The target was a DUF2188 domain-containing protein, and the binder was a 94-residue minibinder.

Target sequence: MLIRLQCEQRQWRVLHPDRPEPIEFRDGARAYDFAEALARLHFVDTGQRAAVRVEASGAYVEAVSYG

Starting binder sequence: QRRRRRRRRRRRLLRLSRRQWRRLRRRIRRILRRAGEENPSETDYEIFLAMLMTIDDEEDVREFAEWFAELLGSPENAEEVYEEFVEIWRELQQ

The two are predicted to dock like this:
Amino acid sequence: MLIRLQCEQRQWRVLHPDRPEPIEFRDGARAYDFAEALARLHFVDTGQRAAVRVEASGAYVEAVSYG
Amino acid sequence: QRRRRRRRRRRRLLRLSRRQWRRLRRRIRRILRRAGEENPSETDYEIFLAMLMTIDDEEDVREFAEWFAELLGSPENAEEVYEEFVEIWRELQQ
Repeated sequence: MLIRLQCEQRQWRVLHPDRPEPIEFRDGARAYDFAEALARLHFVDTGQRAAVRVEASGAYVEAVSYG
Repeated sequence: QRRRRRRRRRRRLLRLSRRQWRRLRRRIRRILRRAGEENPSETDYEIFLAMLMTIDDEEDVREFAEWFAELLGSPENAEEVYEEFVEIWRELQQ
């Protein structure tokens, strides 16, 4: 599972692959904590690998993975 | 310091046993069913828990519970929802 974290115009967006609507935050640290929690919970609950990808300006970095 | 505390605390909370997670999920299912969601998805549970795990202040838990009760069409139950959310939140802080 891949949780995507984006920042545009001071808005942080967490994109869950099973939901069409992004979850929005004004605080990047909170957005990251939420994305990390989603990935960790998914791995703990299902045993499937999960990761957080931070996306900015056409590039991306995998910030953390579980599994 | 605050970021280190949050990350350290969060990692300890995520060490809950498989049995403890099942118990928490059953409680969350009851909450969602009372609000009209008969068959919550796995994603619903994960989003709910992740939202609570990122809250640092009990007052923000109350705001989340009020928002949740209103969203699910049961605003008259907001205080009862808060009482259940804050109990779960406190367990996640241990």

All structures and binding outcomes described here were computed, and none was measured in an assay.

The first variant carried Arg25Gln in the binder's second helix, and predicted binding was essentially unchanged. Arginine had formed a salt bridge with the target's Asp45, whereas neutral glutamine only grazed it. The binder's Trp21 picked up a contact with that aspartate, and the salt bridge appeared dispensable. The starting design remained the parent sequence, the best so far and the basis for the next mutation.

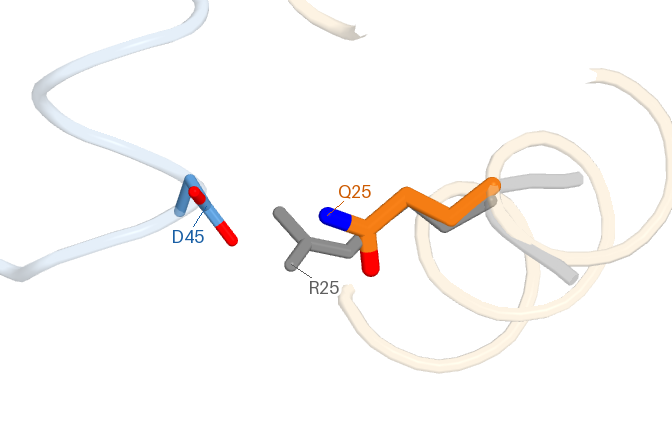
Arg25Gln beside the target's Asp45, with the old side chain in gray, the new one in orange and target residues in blue. These views use one predicted model apiece and draw its polar contacts as dashes; the text goes by what most predictions agree on, which may be fewer bonds.

Glu46Ala, in the binder's third helix, was predicted to weaken binding. The glutamate had rested against the target's His42 and hydrogen-bonded to it, despite lying near the negative charge of the target's Asp45. With alanine, the binder could not be placed reliably. The glutamate's reach and polar tip probably outweighed the repulsion, and it was retained.

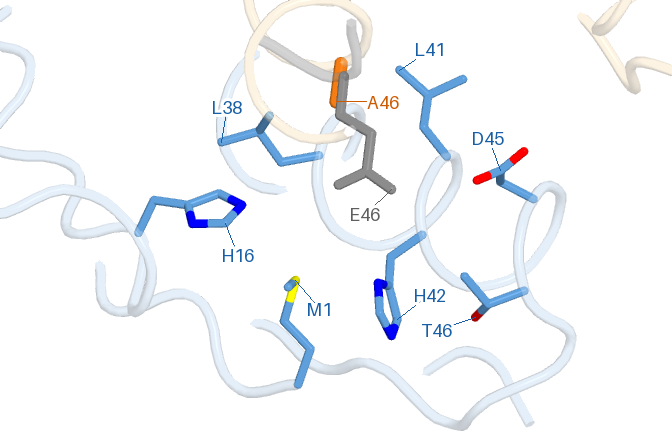
Glu46Ala with nearby target residues, including Leu41, His42 and Asp45.

Leu14Trp, in a binder loop, made no appreciable difference to predicted binding. Leucine had lain against the target's Arg40 and Leu41, while tryptophan covered Arg40, Phe43 and Val44. The large ring seemed to trade one hydrophobic contact for others without net benefit, so the parent sequence stood.

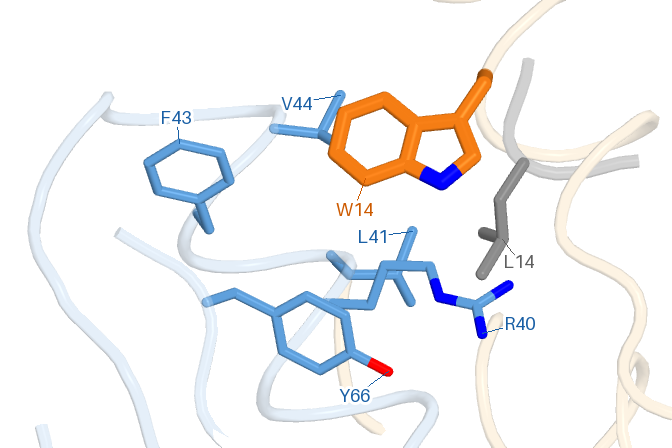
Leu14Trp among the target's Arg40, Leu41, Phe43, Val44 and Tyr66.

Predicted binding was improved by Thr54Ala in the third helix. Both side chains sat against the target's Asp33 and Phe34, so the gain came with no new partner. Alanine favors a helix more than the β-branched threonine does, and it has no hydroxyl to bury, either of which may have helped. This variant became the parent sequence.

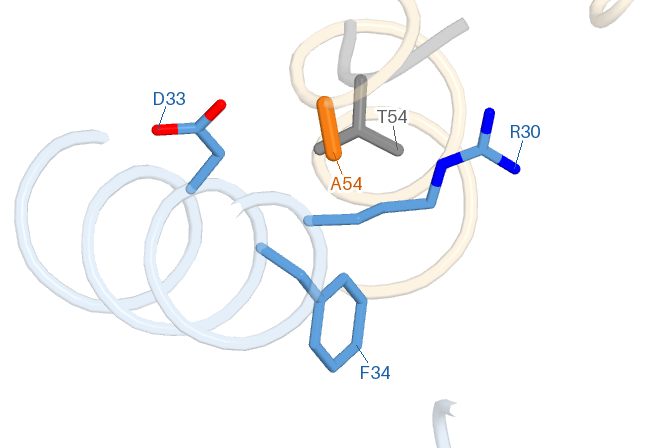
Thr54Ala beside the target's Arg30, Asp33 and Phe34.

Glu42Arg, at the start of the same helix, was predicted to stabilize the complex. The glutamate had been close to the target's Asp45, pairing two negative charges. Arginine removed that pairing and leaned on the target's Thr46. It formed no salt bridge here, so relief of repulsion and the added packing were the likelier explanations. The mutation was carried forward.

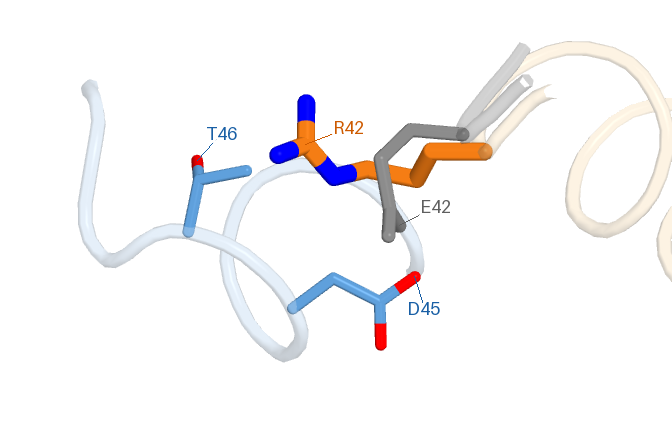
Glu42Arg near the target's Asp45 and Thr46.

The Leu32Ala variant, altered in the second helix, was a poorer predicted binder. Neither residue touched the target consistently, but the binder's Leu49 lost its contact with the target's Leu41. Leu32 may have supported the binder's own fold and so helped position the interface from a distance. It was kept.

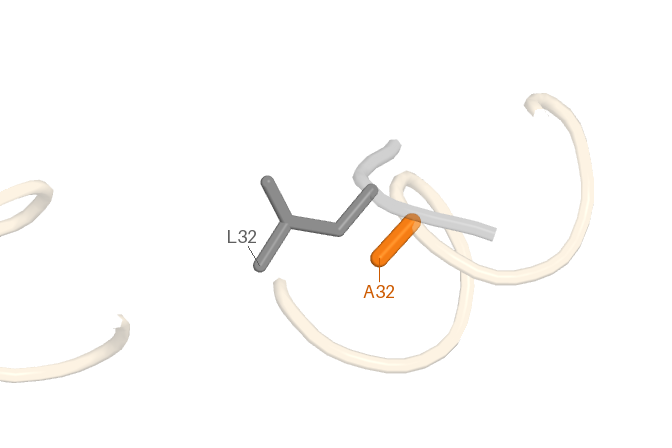
Leu32Ala, with no target residue close enough to be drawn.

Two loop mutations, Leu14Phe and Ile55Leu, together were predicted to strengthen binding. At position 14, leucine's contact with the target's Arg40 gave way to a phenylalanine with no stable partner in this model. At position 55, isoleucine had only brushed the target's Arg30, while leucine settled against it. The closer fit was a plausible source of the gain, but neither mutation was tested alone. Both entered the parent sequence.

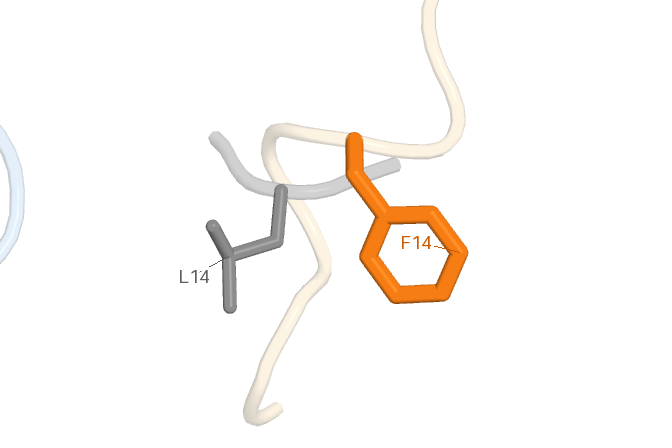
Leu14Phe, with the old binder laid onto the new pose and no target residue near enough to show.

Leu55Phe reduced predicted binding. Phenylalanine lay against the target's Arg30 just as leucine had, and the binder's Phe14 and Met51 even gained contacts with the target's Val44 and Phe25, respectively. The contacts did not explain the loss, though a rigid ring may have fitted this spot less comfortably. Leucine stayed.

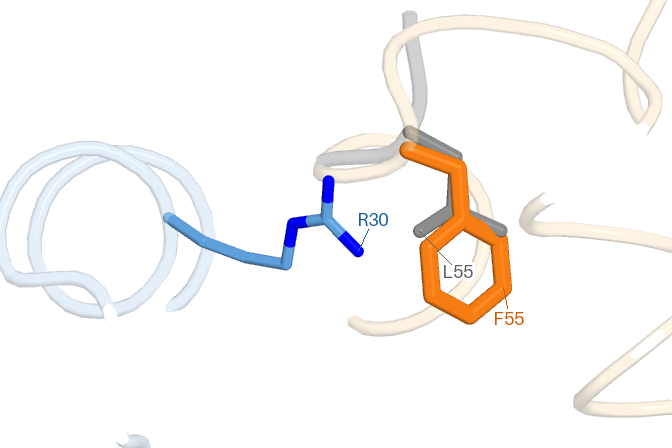
Leu55Phe next to the target's Arg30.

Combining Leu13Lys in a loop with Ala50Glu in the third helix was predicted to be very harmful, and no dependable pose emerged. Leu13 had made only glancing contact with the target's Arg40, but Ala50 had nestled among the target's Phe34, Ala37 and Leu38. Forcing a larger, charged side chain into that hydrophobic patch would be expected to cost both space and hydration. Ala50Glu was thus the likelier cause, although the pair could not be separated, and both were discarded.

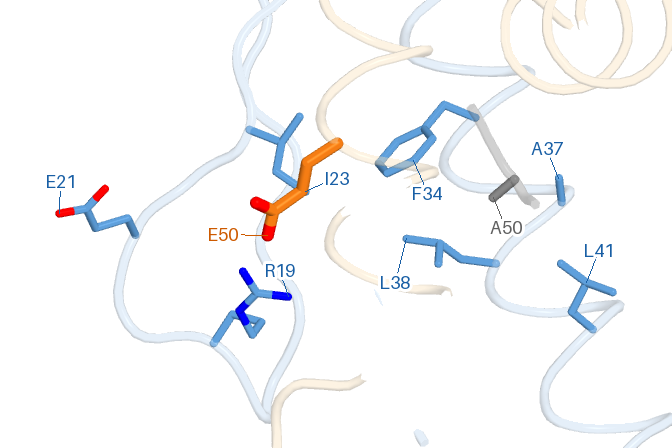
Ala50Glu, with the variant laid onto the earlier design's pose, near target residues including Phe34, Ala37 and Leu38.

Glu46Leu was predicted to destabilize the complex severely. Glutamate had packed against the target's Leu41 and His42 and hydrogen-bonded to the histidine. Leucine made only faint contact with these residues and with the target's Leu38 and Asp45. The binder's Arg42 shifted from the target's Thr46 into a salt bridge with Asp45, but this did not compensate. As with alanine, a nonpolar side chain seemed a poor substitute, and the parent sequence was unchanged.

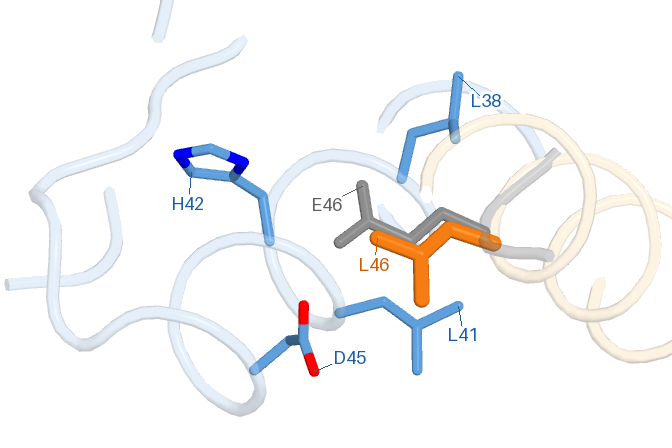
Glu46Leu among the target's Leu38, Leu41, His42 and Asp45.

Glu37Leu, in the loop between the second and third helices, gave a better predicted binder. Neither side chain had a lasting contact with the target, so the interface offered no direct explanation. An effect on the loop's shape or the binder's overall charge was possible. The mutation was adopted.

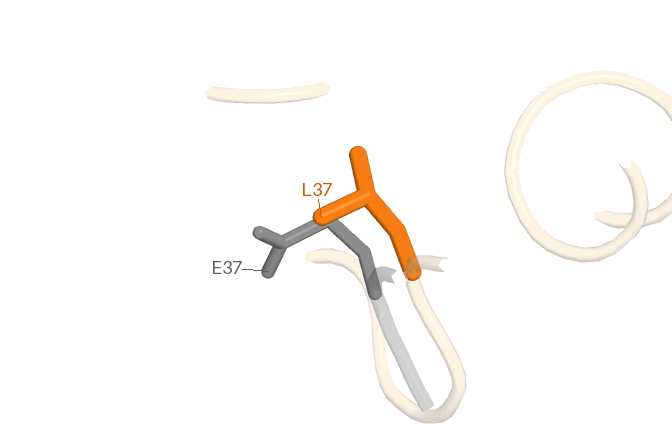
Glu37Leu, with no target residue within drawing range.

Leu49Met, in the third helix, was predicted to be helpful. Both residues packed against the target's Leu41, and the flexible, unbranched methionine may have molded to it better. The salt bridge between the binder's Arg25 and the target's Asp45 disappeared, again suggesting that it mattered little. This variant became the parent sequence.

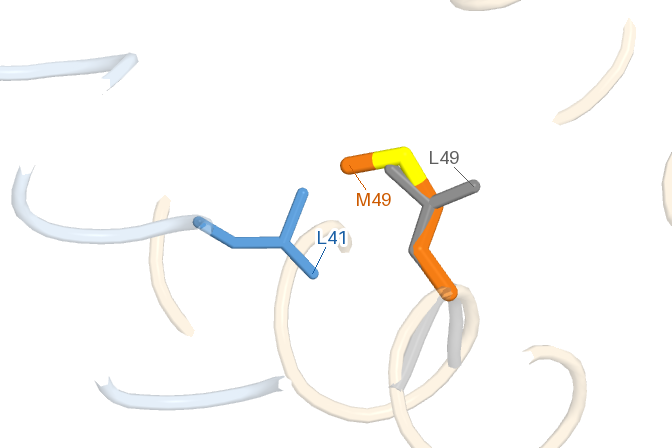
Leu49Met against the target's Leu41.

Predicted binding was reduced by Leu13Phe. In this parent sequence, the loop leucine lay on the target's Phe43 and Val44, whereas phenylalanine contacted the target's Arg40 instead. The binder's Arg11 also came close to that positively charged residue. Leaving a hydrophobic patch and bringing like charges together could both have contributed, and the mutation was dropped.

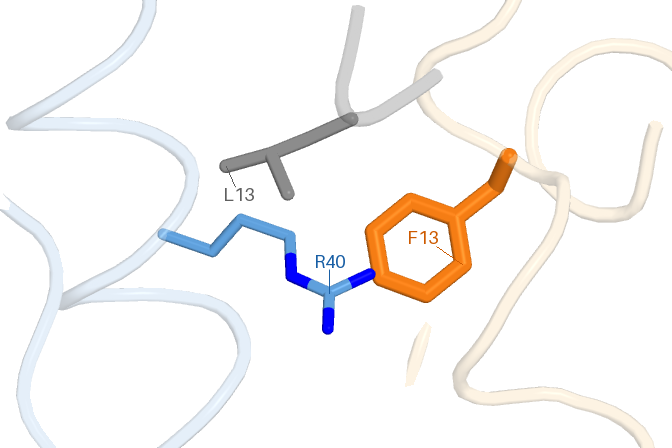
Leu13Phe near the target's Arg40, with the old binder laid onto the new pose.

Asp44Arg, in the third helix, was predicted to weaken binding drastically. The aspartate had formed a salt bridge with the target's Arg19, and the variant had no reliable bound position. Reversing the charge presumably turned an attraction into a repulsion. Asp44 was retained.

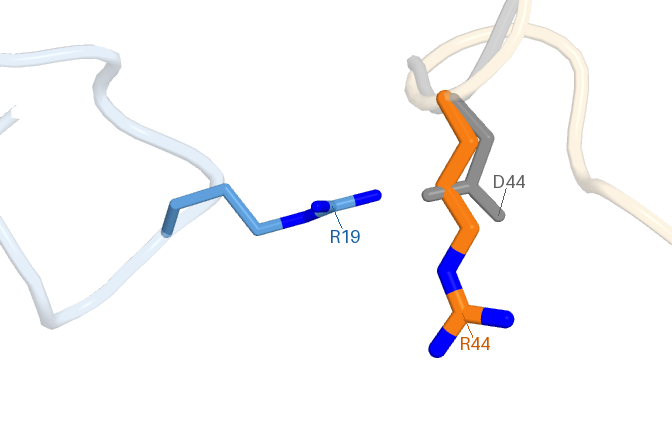
Asp44Arg beside the target's Arg19, with the variant laid onto the earlier design's pose.

Glu46Leu, made in the newer parent sequence, again gave a much poorer predicted binder and was rejected. This time leucine packed against the target's Leu41, His42 and Asp45, and the binder's Arg42 bridged to Asp45, while the binder's Phe14 lost the target's Leu41. The glutamate it replaced had contacted Leu41 and His42 without a steady hydrogen bond, so that bond alone could not explain the preference. More likely, a polar group suited these partly polar surroundings.

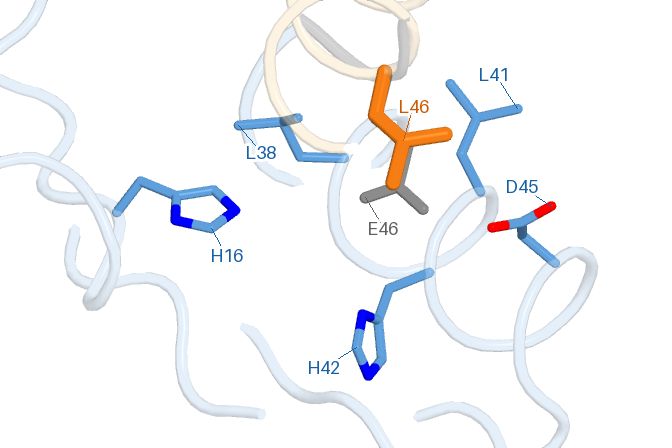
Glu46Leu surrounded by the target's His16, Leu38, Leu41, His42 and Asp45.

Asn39Arg, in the loop before the third helix, was predicted to be harmful. Neither residue engaged the target steadily. Elsewhere, the binder's Arg25 regained its salt bridge to the target's Asp45, and the binder's Glu46 its hydrogen bond to the target's His42, so the contacts did not account for the decline. Asparagine often supports tight turns and may have done so here. It stayed in place.

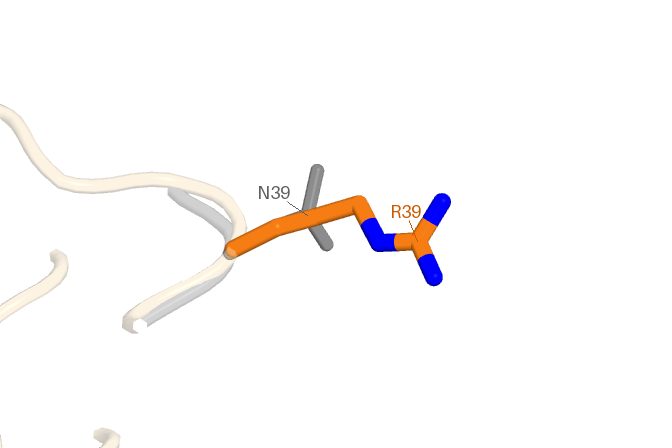
Asn39Arg, with no target residue close enough to appear.

Arg11Glu, in the first helix, greatly reduced predicted binding. Position 11 had no consistent target contact before or after, but its neighbors rearranged. The binder's Arg6 and Arg10 formed salt bridges with the target's Asp33 and Glu36, respectively, and Arg10 also approached the target's like-charged Arg40. The charge reversal may have shifted this arginine-rich helix into a less favorable position, and it was not kept.

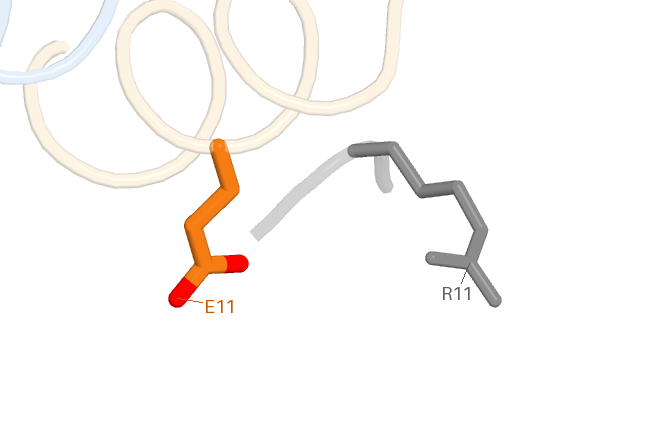
Arg11Glu, with the old binder laid onto the new pose and no target residue near enough to draw.

Leu13Phe and Glu46Leu together were predicted to destabilize the complex strongly. Position 13 again moved from the target's Phe43 and Val44 to its Arg40. Leu46 only skimmed the surface around the target's Leu41 and His42, where glutamate had packed, and the salt bridge from the binder's Arg42 to the target's Asp45 reappeared. Each mutation had been unfavorable alone, and combining them rescued neither. The parent sequence was retained.

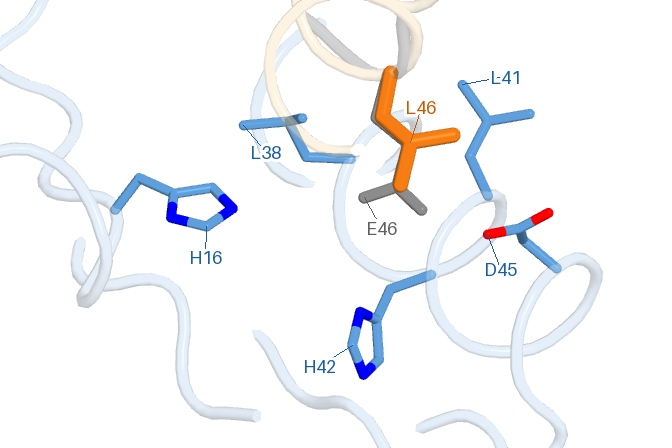
Glu46Leu in the double variant, with the target's His16, Leu38, Leu41, His42 and Asp45.

The best design overall was therefore the variant that introduced Leu49Met, which also carried Leu14Phe, Glu37Leu, Glu42Arg, Thr54Ala and Ile55Leu. It was a far better predicted binder than the starting design, and its interface was modelled with confidence.

Final binder sequence: QRRRRRRRRRRRLFRLSRRQWRRLRRRIRRILRRAGLENPSRTDYEIFMAMLMALDDEEDVREFAEWFAELLGSPENAEEVYEEFVEIWRELQQ

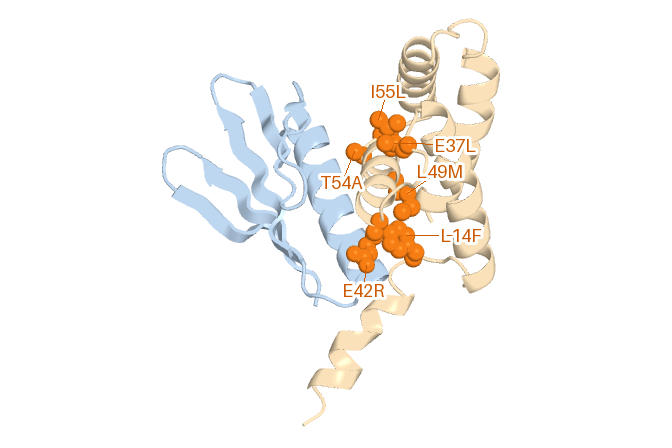
The final complex, with the target in pale blue, the binder in pale orange and side chains that differ from the start as orange spheres.

The predictions favored a binder whose third helix covered the target's hydrophobic Phe34, Ala37, Leu38 and Leu41. Small alanines at binder positions 50 and 54 suited the close approach, flanked by Ile47 and methionines at 49, 51 and 53. The binder's Leu13 and Phe14 extended this cover to the target's Arg40, Phe43 and Val44, and its Leu55 lay against the target's Arg30.

Around that center, the predictions favored an acidic binder residue at 44 facing the target's Arg19, glutamate at 46 beside the target's His42, and arginine over glutamate at 42 near the target's Asp45 and Thr46. In the final model, the binder's Ser41 and Thr43 added hydrogen bonds to the target's Arg19 and Asp18, respectively. Its Arg10 bonded to the backbone of the target's Phe43 and Val44, and its Asp56 and Asp60 paired with the target's Arg30.

The predictions disfavored charge reversal at binder positions 11 and 44, alanine or leucine at 46, phenylalanine at 13 or 55, and probably a bulky charged residue at 50. Away from the interface, they preferred keeping Leu32 and Asn39 and placing leucine at 37. Extra contacts or salt bridges alone were no guarantee of stronger predicted binding.